# Nanobody substitutions at the interface with a death-on-curing toxin

The target is a type II toxin-antitoxin system death-on-curing family toxin from Paenibacillus.

Target sequence: MIELTTEDIQQLHDDMIAEHGGIPGTKDPGRIDFIAQQPFEVIFGQETYPDLFSKAAAYLVLIARSHMFFDANKRTAAYACHVFLLRNGWTLMMPDFMYERIVLEAAQGFRTIKATAQELRRWGHEIE

Starting nanobody: QVQLVESGGGLVQAGGSLRLSCAVSGRTYSVFSSGWFRQAPGKEREFVATIVRYADLTLYADSVKGRFTISRDTAKNMVFLQMNSLKIEDTALYYCAVKKGLNLRGVYEPEEYDYWGQGTQVTVSS

All structures and outcomes here come from computed predictions of the interface, not from measurements.

## The target's helical face

Mutant 1 carries L102→D in CDR3 (numbering is sequential along each chain). Binder L102 rests against target Y79 and H82. The net prediction is much poorer binding. No reliable pose emerges, plausibly because a carboxylate is costly to bury against these rings.

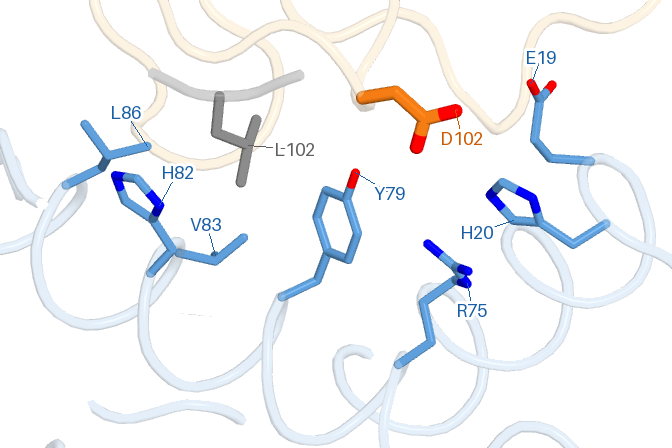
L102→D overlaid on the parent's pose, with the old side chain gray, the new one orange and target residues, including Y79 and H82, blue. Dashes in these pictures mark polar contacts in a single prediction; the text counts only contacts that most of the models share.

Mutant 2 carries S30→G + N103→M. S30 contacts target E19, while N103 grazes target H82, L92, M94 and D96. The pair pushes predicted binding upward, and this mutant becomes the parent. G30 forms a backbone hydrogen bond to target E19, while M103 packs against the residues asparagine only grazed, plus target Y99. Backbone freedom or added nonpolar contact could be responsible.

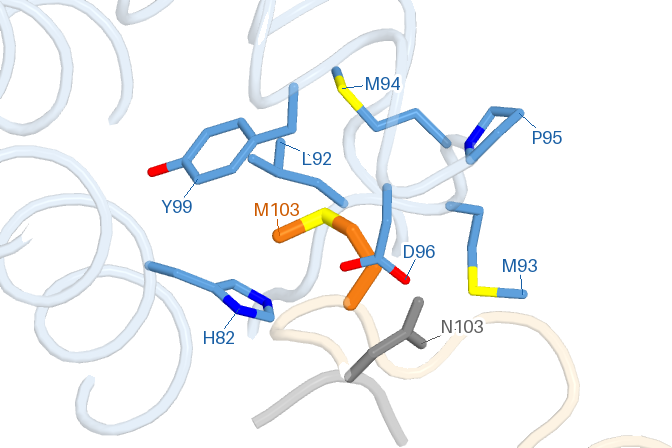
N103→M with target H82, L92, M94, D96 and Y99.

Mutant 3, R53→G, replaces a CDR2 arginine salt-bridged to target D15 and E19. With it, the binder is predicted to hold much less tightly. Glycine makes no lasting contact and the pose shifts, suggesting that charge pairing helps orient the nanobody.

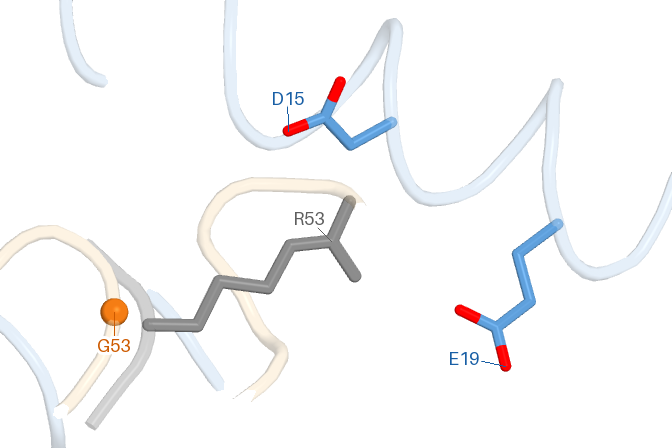
R53→G with target D15 and E19.

Mutant 4, G106→L, alters a position with no stable target contact. The modelled complex is about as tight as the parent's, and the parent stays. Leucine also finds no steady partner. Binder R27 replaces R53 in pairing with target E19, possibly an even exchange.

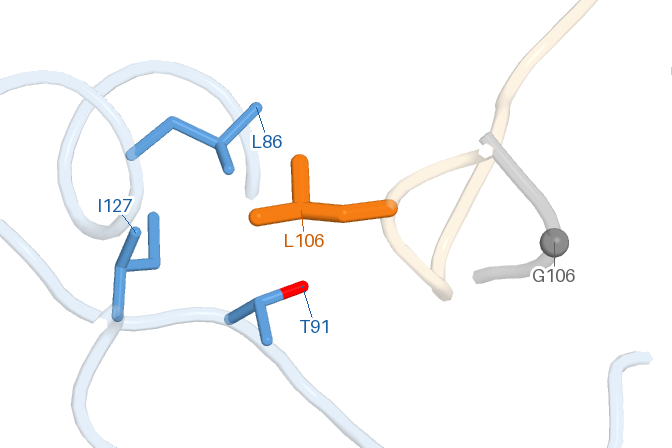
G106→L with target L86, T91 and I127, the parent overlaid on the new pose.

Mutant 5, Y29→W, changes a CDR1 ring lying against target E19. On balance, predicted binding is unaffected, and tyrosine is retained. Tryptophan only brushes E19, so this packing seems to contribute little in this parent.

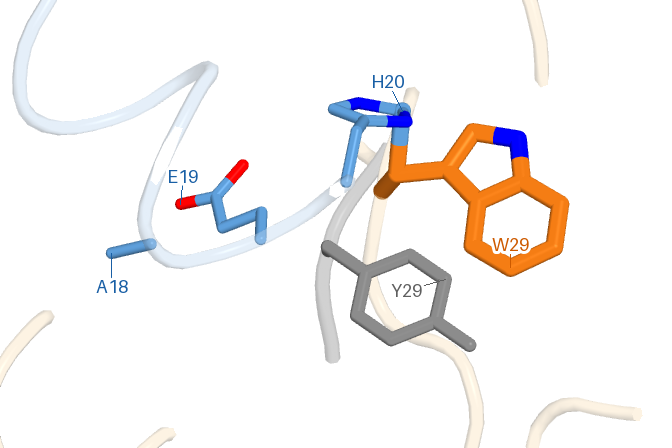
Y29→W with target A18, E19 and H20.

## The loop at target M93 and the neighbouring helices

Mutant 6 carries F32→Y + L57→Y + L59→I + R105→K. F32 contacts target Y79 and L86; L57 and, faintly, L59 touch target I127; R105 lies along target M93 to P95, hydrogen-bonding to the M93 backbone. The set drives predicted binding sharply downward. In a shifted pose, Y32 leaves its partners, Y57 still meets target I127, and K105 keeps only packing with target M93. The added hydroxyl at 32 may suit a nonpolar site badly, but its effect is not isolated.

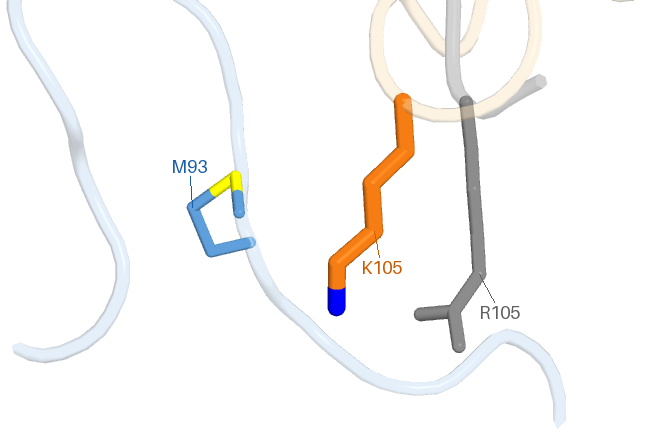
R105→K with target M93, the parent overlaid on the new pose.

Mutant 7 carries Y29→H + Y54→L + A55→L + R105→V. Y54 sits against target L12, D15, Y79 and V83, with hydrogen bonds to D15 and, through its backbone, R87. Y29, A55 and R105 meet target E19, L86 and the M93 loop, respectively. With these substitutions, the binder is expected to attach far less tightly. Its placement is uncertain, and losing the ring and hydroxyl of Y54 is one plausible cause.

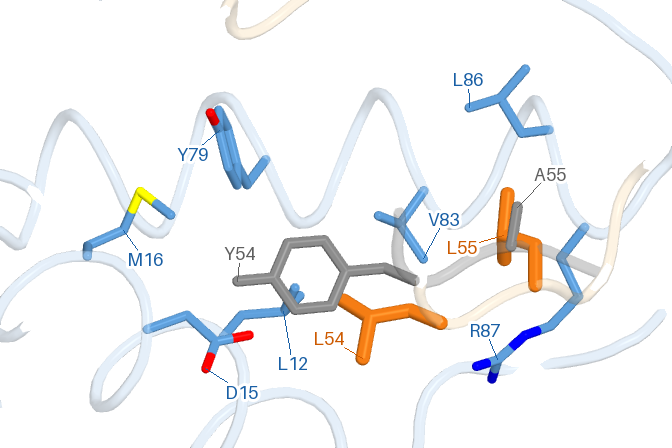
Y54→L + A55→L with target L12, D15, V83, L86 and R87.

Mutant 8 carries T28→N + F32→I + R53→Y + L102→Q. T28 has no regular partner, F32 meets target Y79 and L86, R53 pairs with target D15 and E19, and L102 packs among target A78, Y79 and Y99. The complex is predicted to be far looser than the parent's. No dependable pose results, perhaps because charge pairing and nonpolar packing are disturbed together.

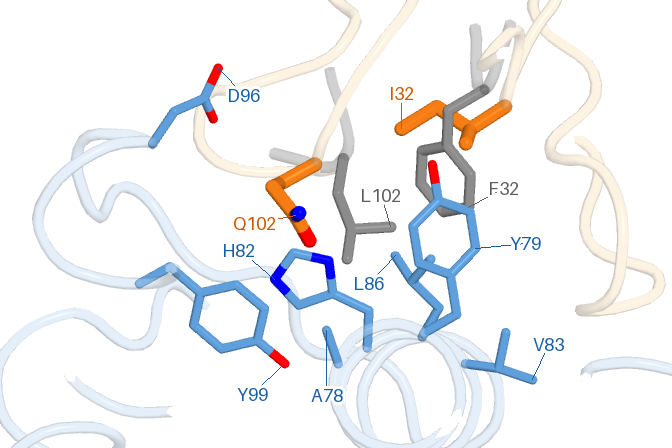
L102→Q + F32→I with target A78, Y79, H82, L86 and Y99.

Mutant 9, R105→S + G106→L, replaces the arginine on the target's M93 loop and the unengaged glycine beside it. The computed result is poorer binding. Both new residues touch target M93, but the hydrogen bond and the reach to M94 and P95 are gone, which may account for the decline.

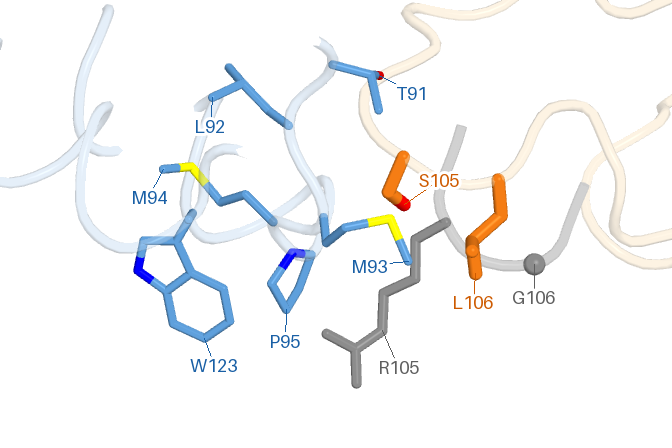
R105→S + G106→L with target T91 to P95 and W123.

Mutant 10 carries G30→S + F32→N + L57→R + L104→E. G30 bonds to target E19, F32 contacts target Y79 and L86, L57 meets target I127, and L104 skims target H82, L86 and T91. Together they send predicted binding steeply downward. The binder cannot be placed reliably, probably because polar and charged groups now face a largely nonpolar surface.

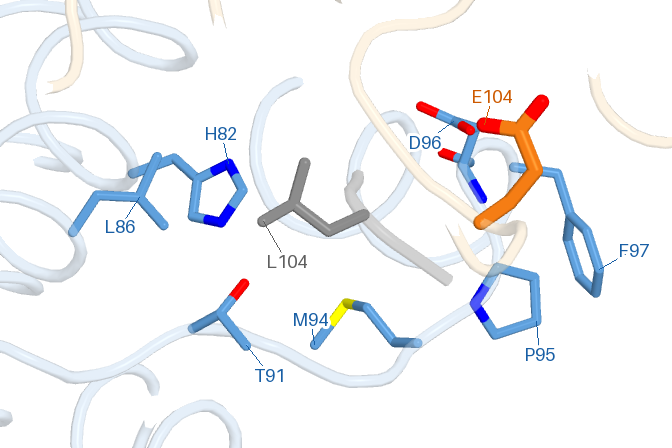
L104→E overlaid on the parent's pose, with target H82, L86, T91 and D96.

Mutant 11 carries Y54→F + L102→V + M103→F + L104→N. Y54 hydrogen-bonds to target D15, L102 and M103 cover the surface around target Y79, H82 and Y99, and L104 makes only glancing contact. With this set, the modelled binder holds much less tightly. The pose moves: F54 lacks the D15 hydrogen bond, V102 reaches only target Y79, and F103 lies against target D96, Y99 and E100. Any of these changes could contribute.

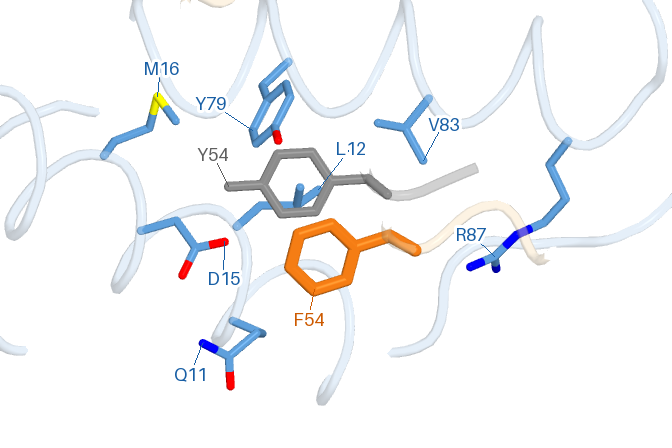
Y54→F with target Q11, L12, D15, V83 and R87.

Mutant 12 carries V52→I + R105→S + G106→L + Y108→P. V52 grazes target L86, R105 lines the target's M93 loop, and G106 and Y108 have no steady partners. The predicted complex is tighter than the parent's, making this the new parent. L106 now nestles against target L86, T91 and I127, while I52, S105 and P108 make little or no contact. Since R105→S + G106→L alone is unfavorable, I52, P108 or both evidently make the difference, perhaps by reshaping CDR3 so that leucine reaches this patch.

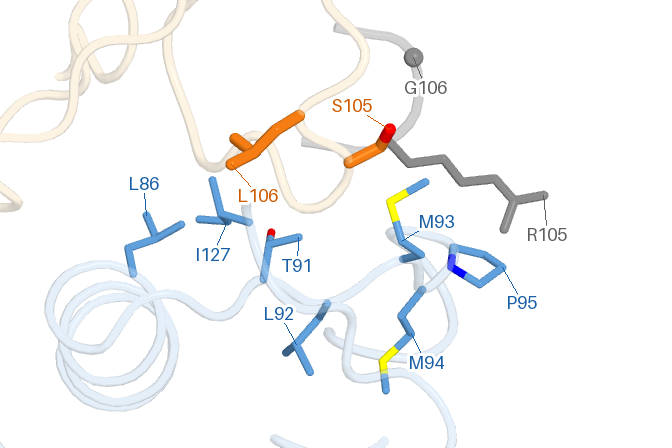
R105→S + G106→L with target L86, T91, M93 and I127.

## The surface around target D15, E19 and Y79

Mutant 13, G30→K, replaces the glycine whose backbone bonds to target E19. The overall prediction is much poorer binding. Lysine leans on E19 without forming a salt bridge, the backbone bond disappears, and binder R27 and K100 lose their packing there. A long side chain probably crowds the site despite its complementary charge.

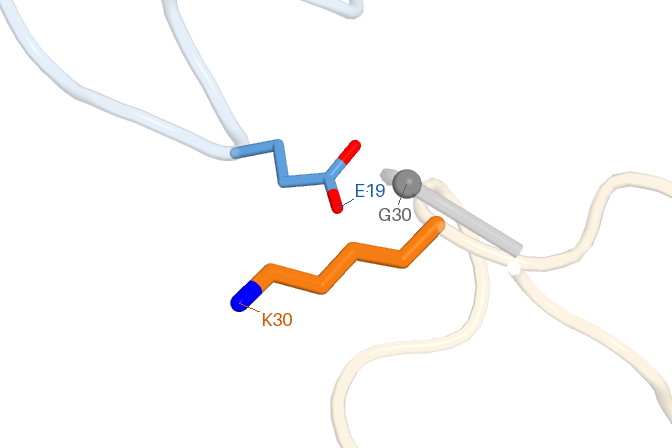
G30→K with target E19.

Mutant 14 carries Y54→R + L102→A. Y54 contacts target L12, D15, V83 and R87, and L102 contacts target A78, Y79, H82 and Y99. The pair lowers predicted binding greatly. R54 gains a salt bridge to target D15, but A102 makes no stable contact. The new charge pair apparently cannot offset the lost packing, although either substitution may be harmful.

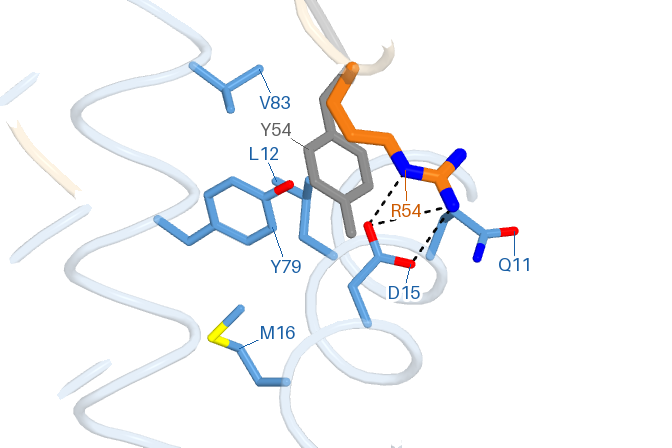
Y54→R with target Q11, L12, D15 and V83.

Mutant 15, F32→T + Y54→H, changes the ring against target Y79, H82 and L86 and the ring against target L12, D15 and V83. With both, the binder is predicted to bind far less tightly. No trustworthy pose is found; smaller, more polar residues presumably cover these surfaces poorly.

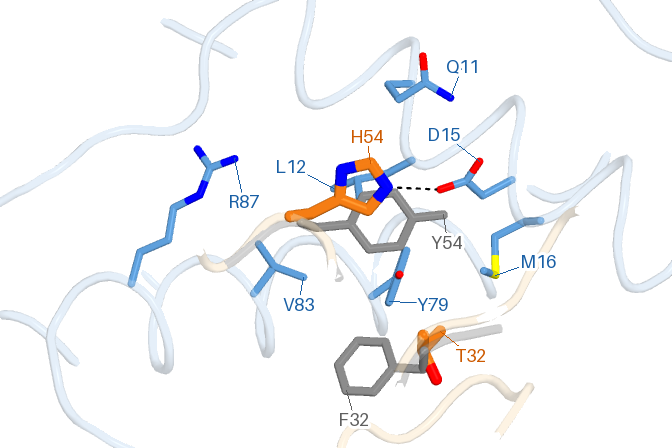
Y54→H + F32→T with target L12, D15, Y79 and V83.

Mutant 16, R27→Y, replaces an arginine that engages both the carboxylate and the backbone of target E19. The computed complex is much looser than the parent's. Tyrosine finds no steady partner, suggesting that arginine's charge and reach matter. Binder L104 also loses packing with target H82 and Y99.

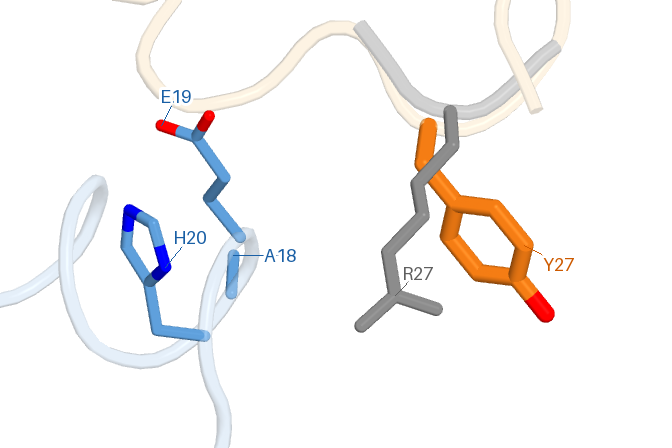
R27→Y with target A18, E19 and H20.

Mutant 17, S33→A, alters a CDR1 residue with no sustained target contact. The predicted result is improved binding, and this mutant becomes the parent. Alanine also stays off the target, while binder L104 gains a backbone hydrogen bond to target H82 and binder K100 loses packing with target E19. The contacts offer no direct explanation, so the effect may be conformational.

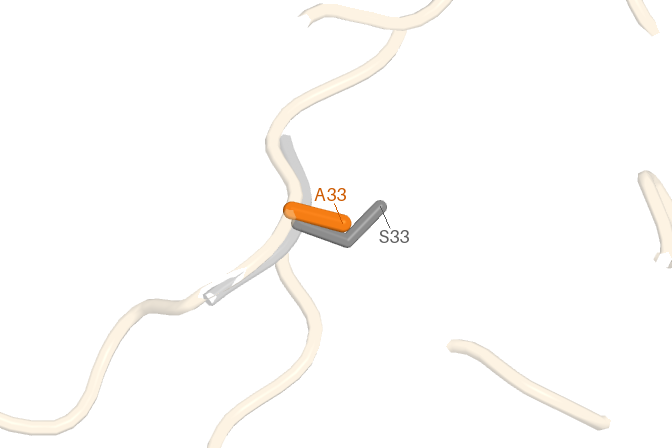
S33→A, with no target residue near enough to draw.

Mutant 18 carries G101→M + L104→V. G101 grazes target Y79, while L104 now packs against target H82, L92, M94 and Y99 and bonds through its backbone to H82, T91 and L92. The pair moves predicted binding far downward. M101 gains contact with target M16 and Y79, but V104 keeps only packing with target L92 and Y99, and binder G30 loses its bond to target E19. Valine may be too short, or methionine may displace the loops.

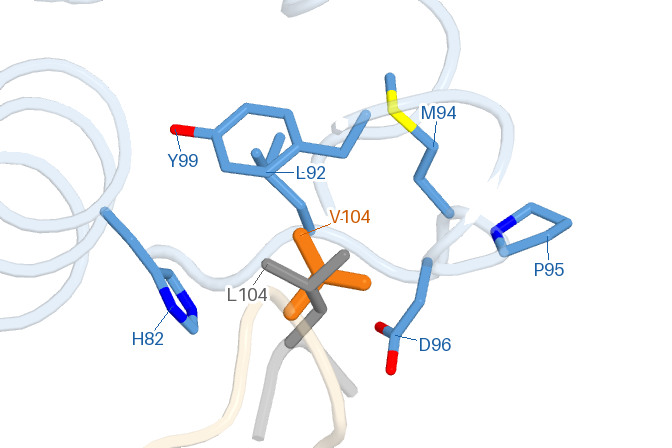
L104→V with target H82, L92, M94 and Y99.

## The whole interface

The best design is mutant 17, which carries S30→G + S33→A + V52→I + N103→M + R105→S + G106→L + Y108→P. Its interface is modelled with confidence, and its predicted binding is far better than that of the starting nanobody.

Final sequence: QVQLVESGGGLVQAGGSLRLSCAVSGRTYGVFASGWFRQAPGKEREFVATIIRYADLTLYADSVKGRFTISRDTAKNMVFLQMNSLKIEDTALYYCAVKKGLMLSLVPEPEEYDYWGQGTQVTVSS

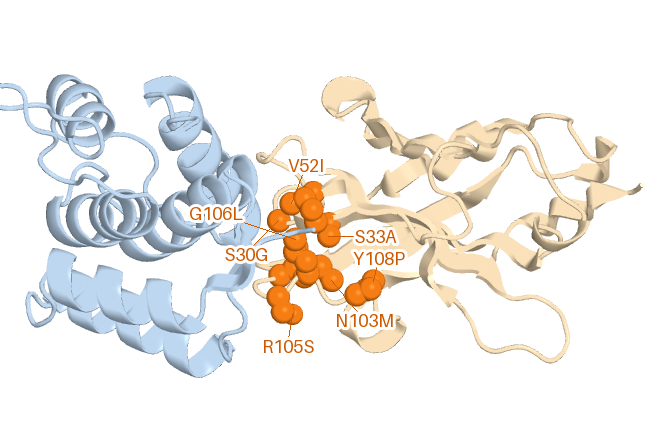
The final complex, with the target pale blue, the binder pale orange and side chains that differ from the start as orange spheres.

At target D15 and E19, the predictions favor arginines at binder positions 27 and 53 and glycine at 30, with binder K100 also pairing with E19. On the adjoining helical surface they favor large nonpolar or aromatic side chains: binder F32 and L102 around target Y79 and H82, and binder Y54, which combines packing with a hydrogen bond to target D15. The evidence for F32 and Y54 comes only from combined substitutions.

Along the target strand at T91 and L92, the favored CDR3 forms backbone hydrogen bonds through L104 and S105 and packs leucines at 104 and 106. Residues with little direct contact also count, namely binder A33 and at least one of I52 and P108. The predictions argue against shrinking the nonpolar anchors or making them polar, removing either arginine, and adding a long side chain at position 30.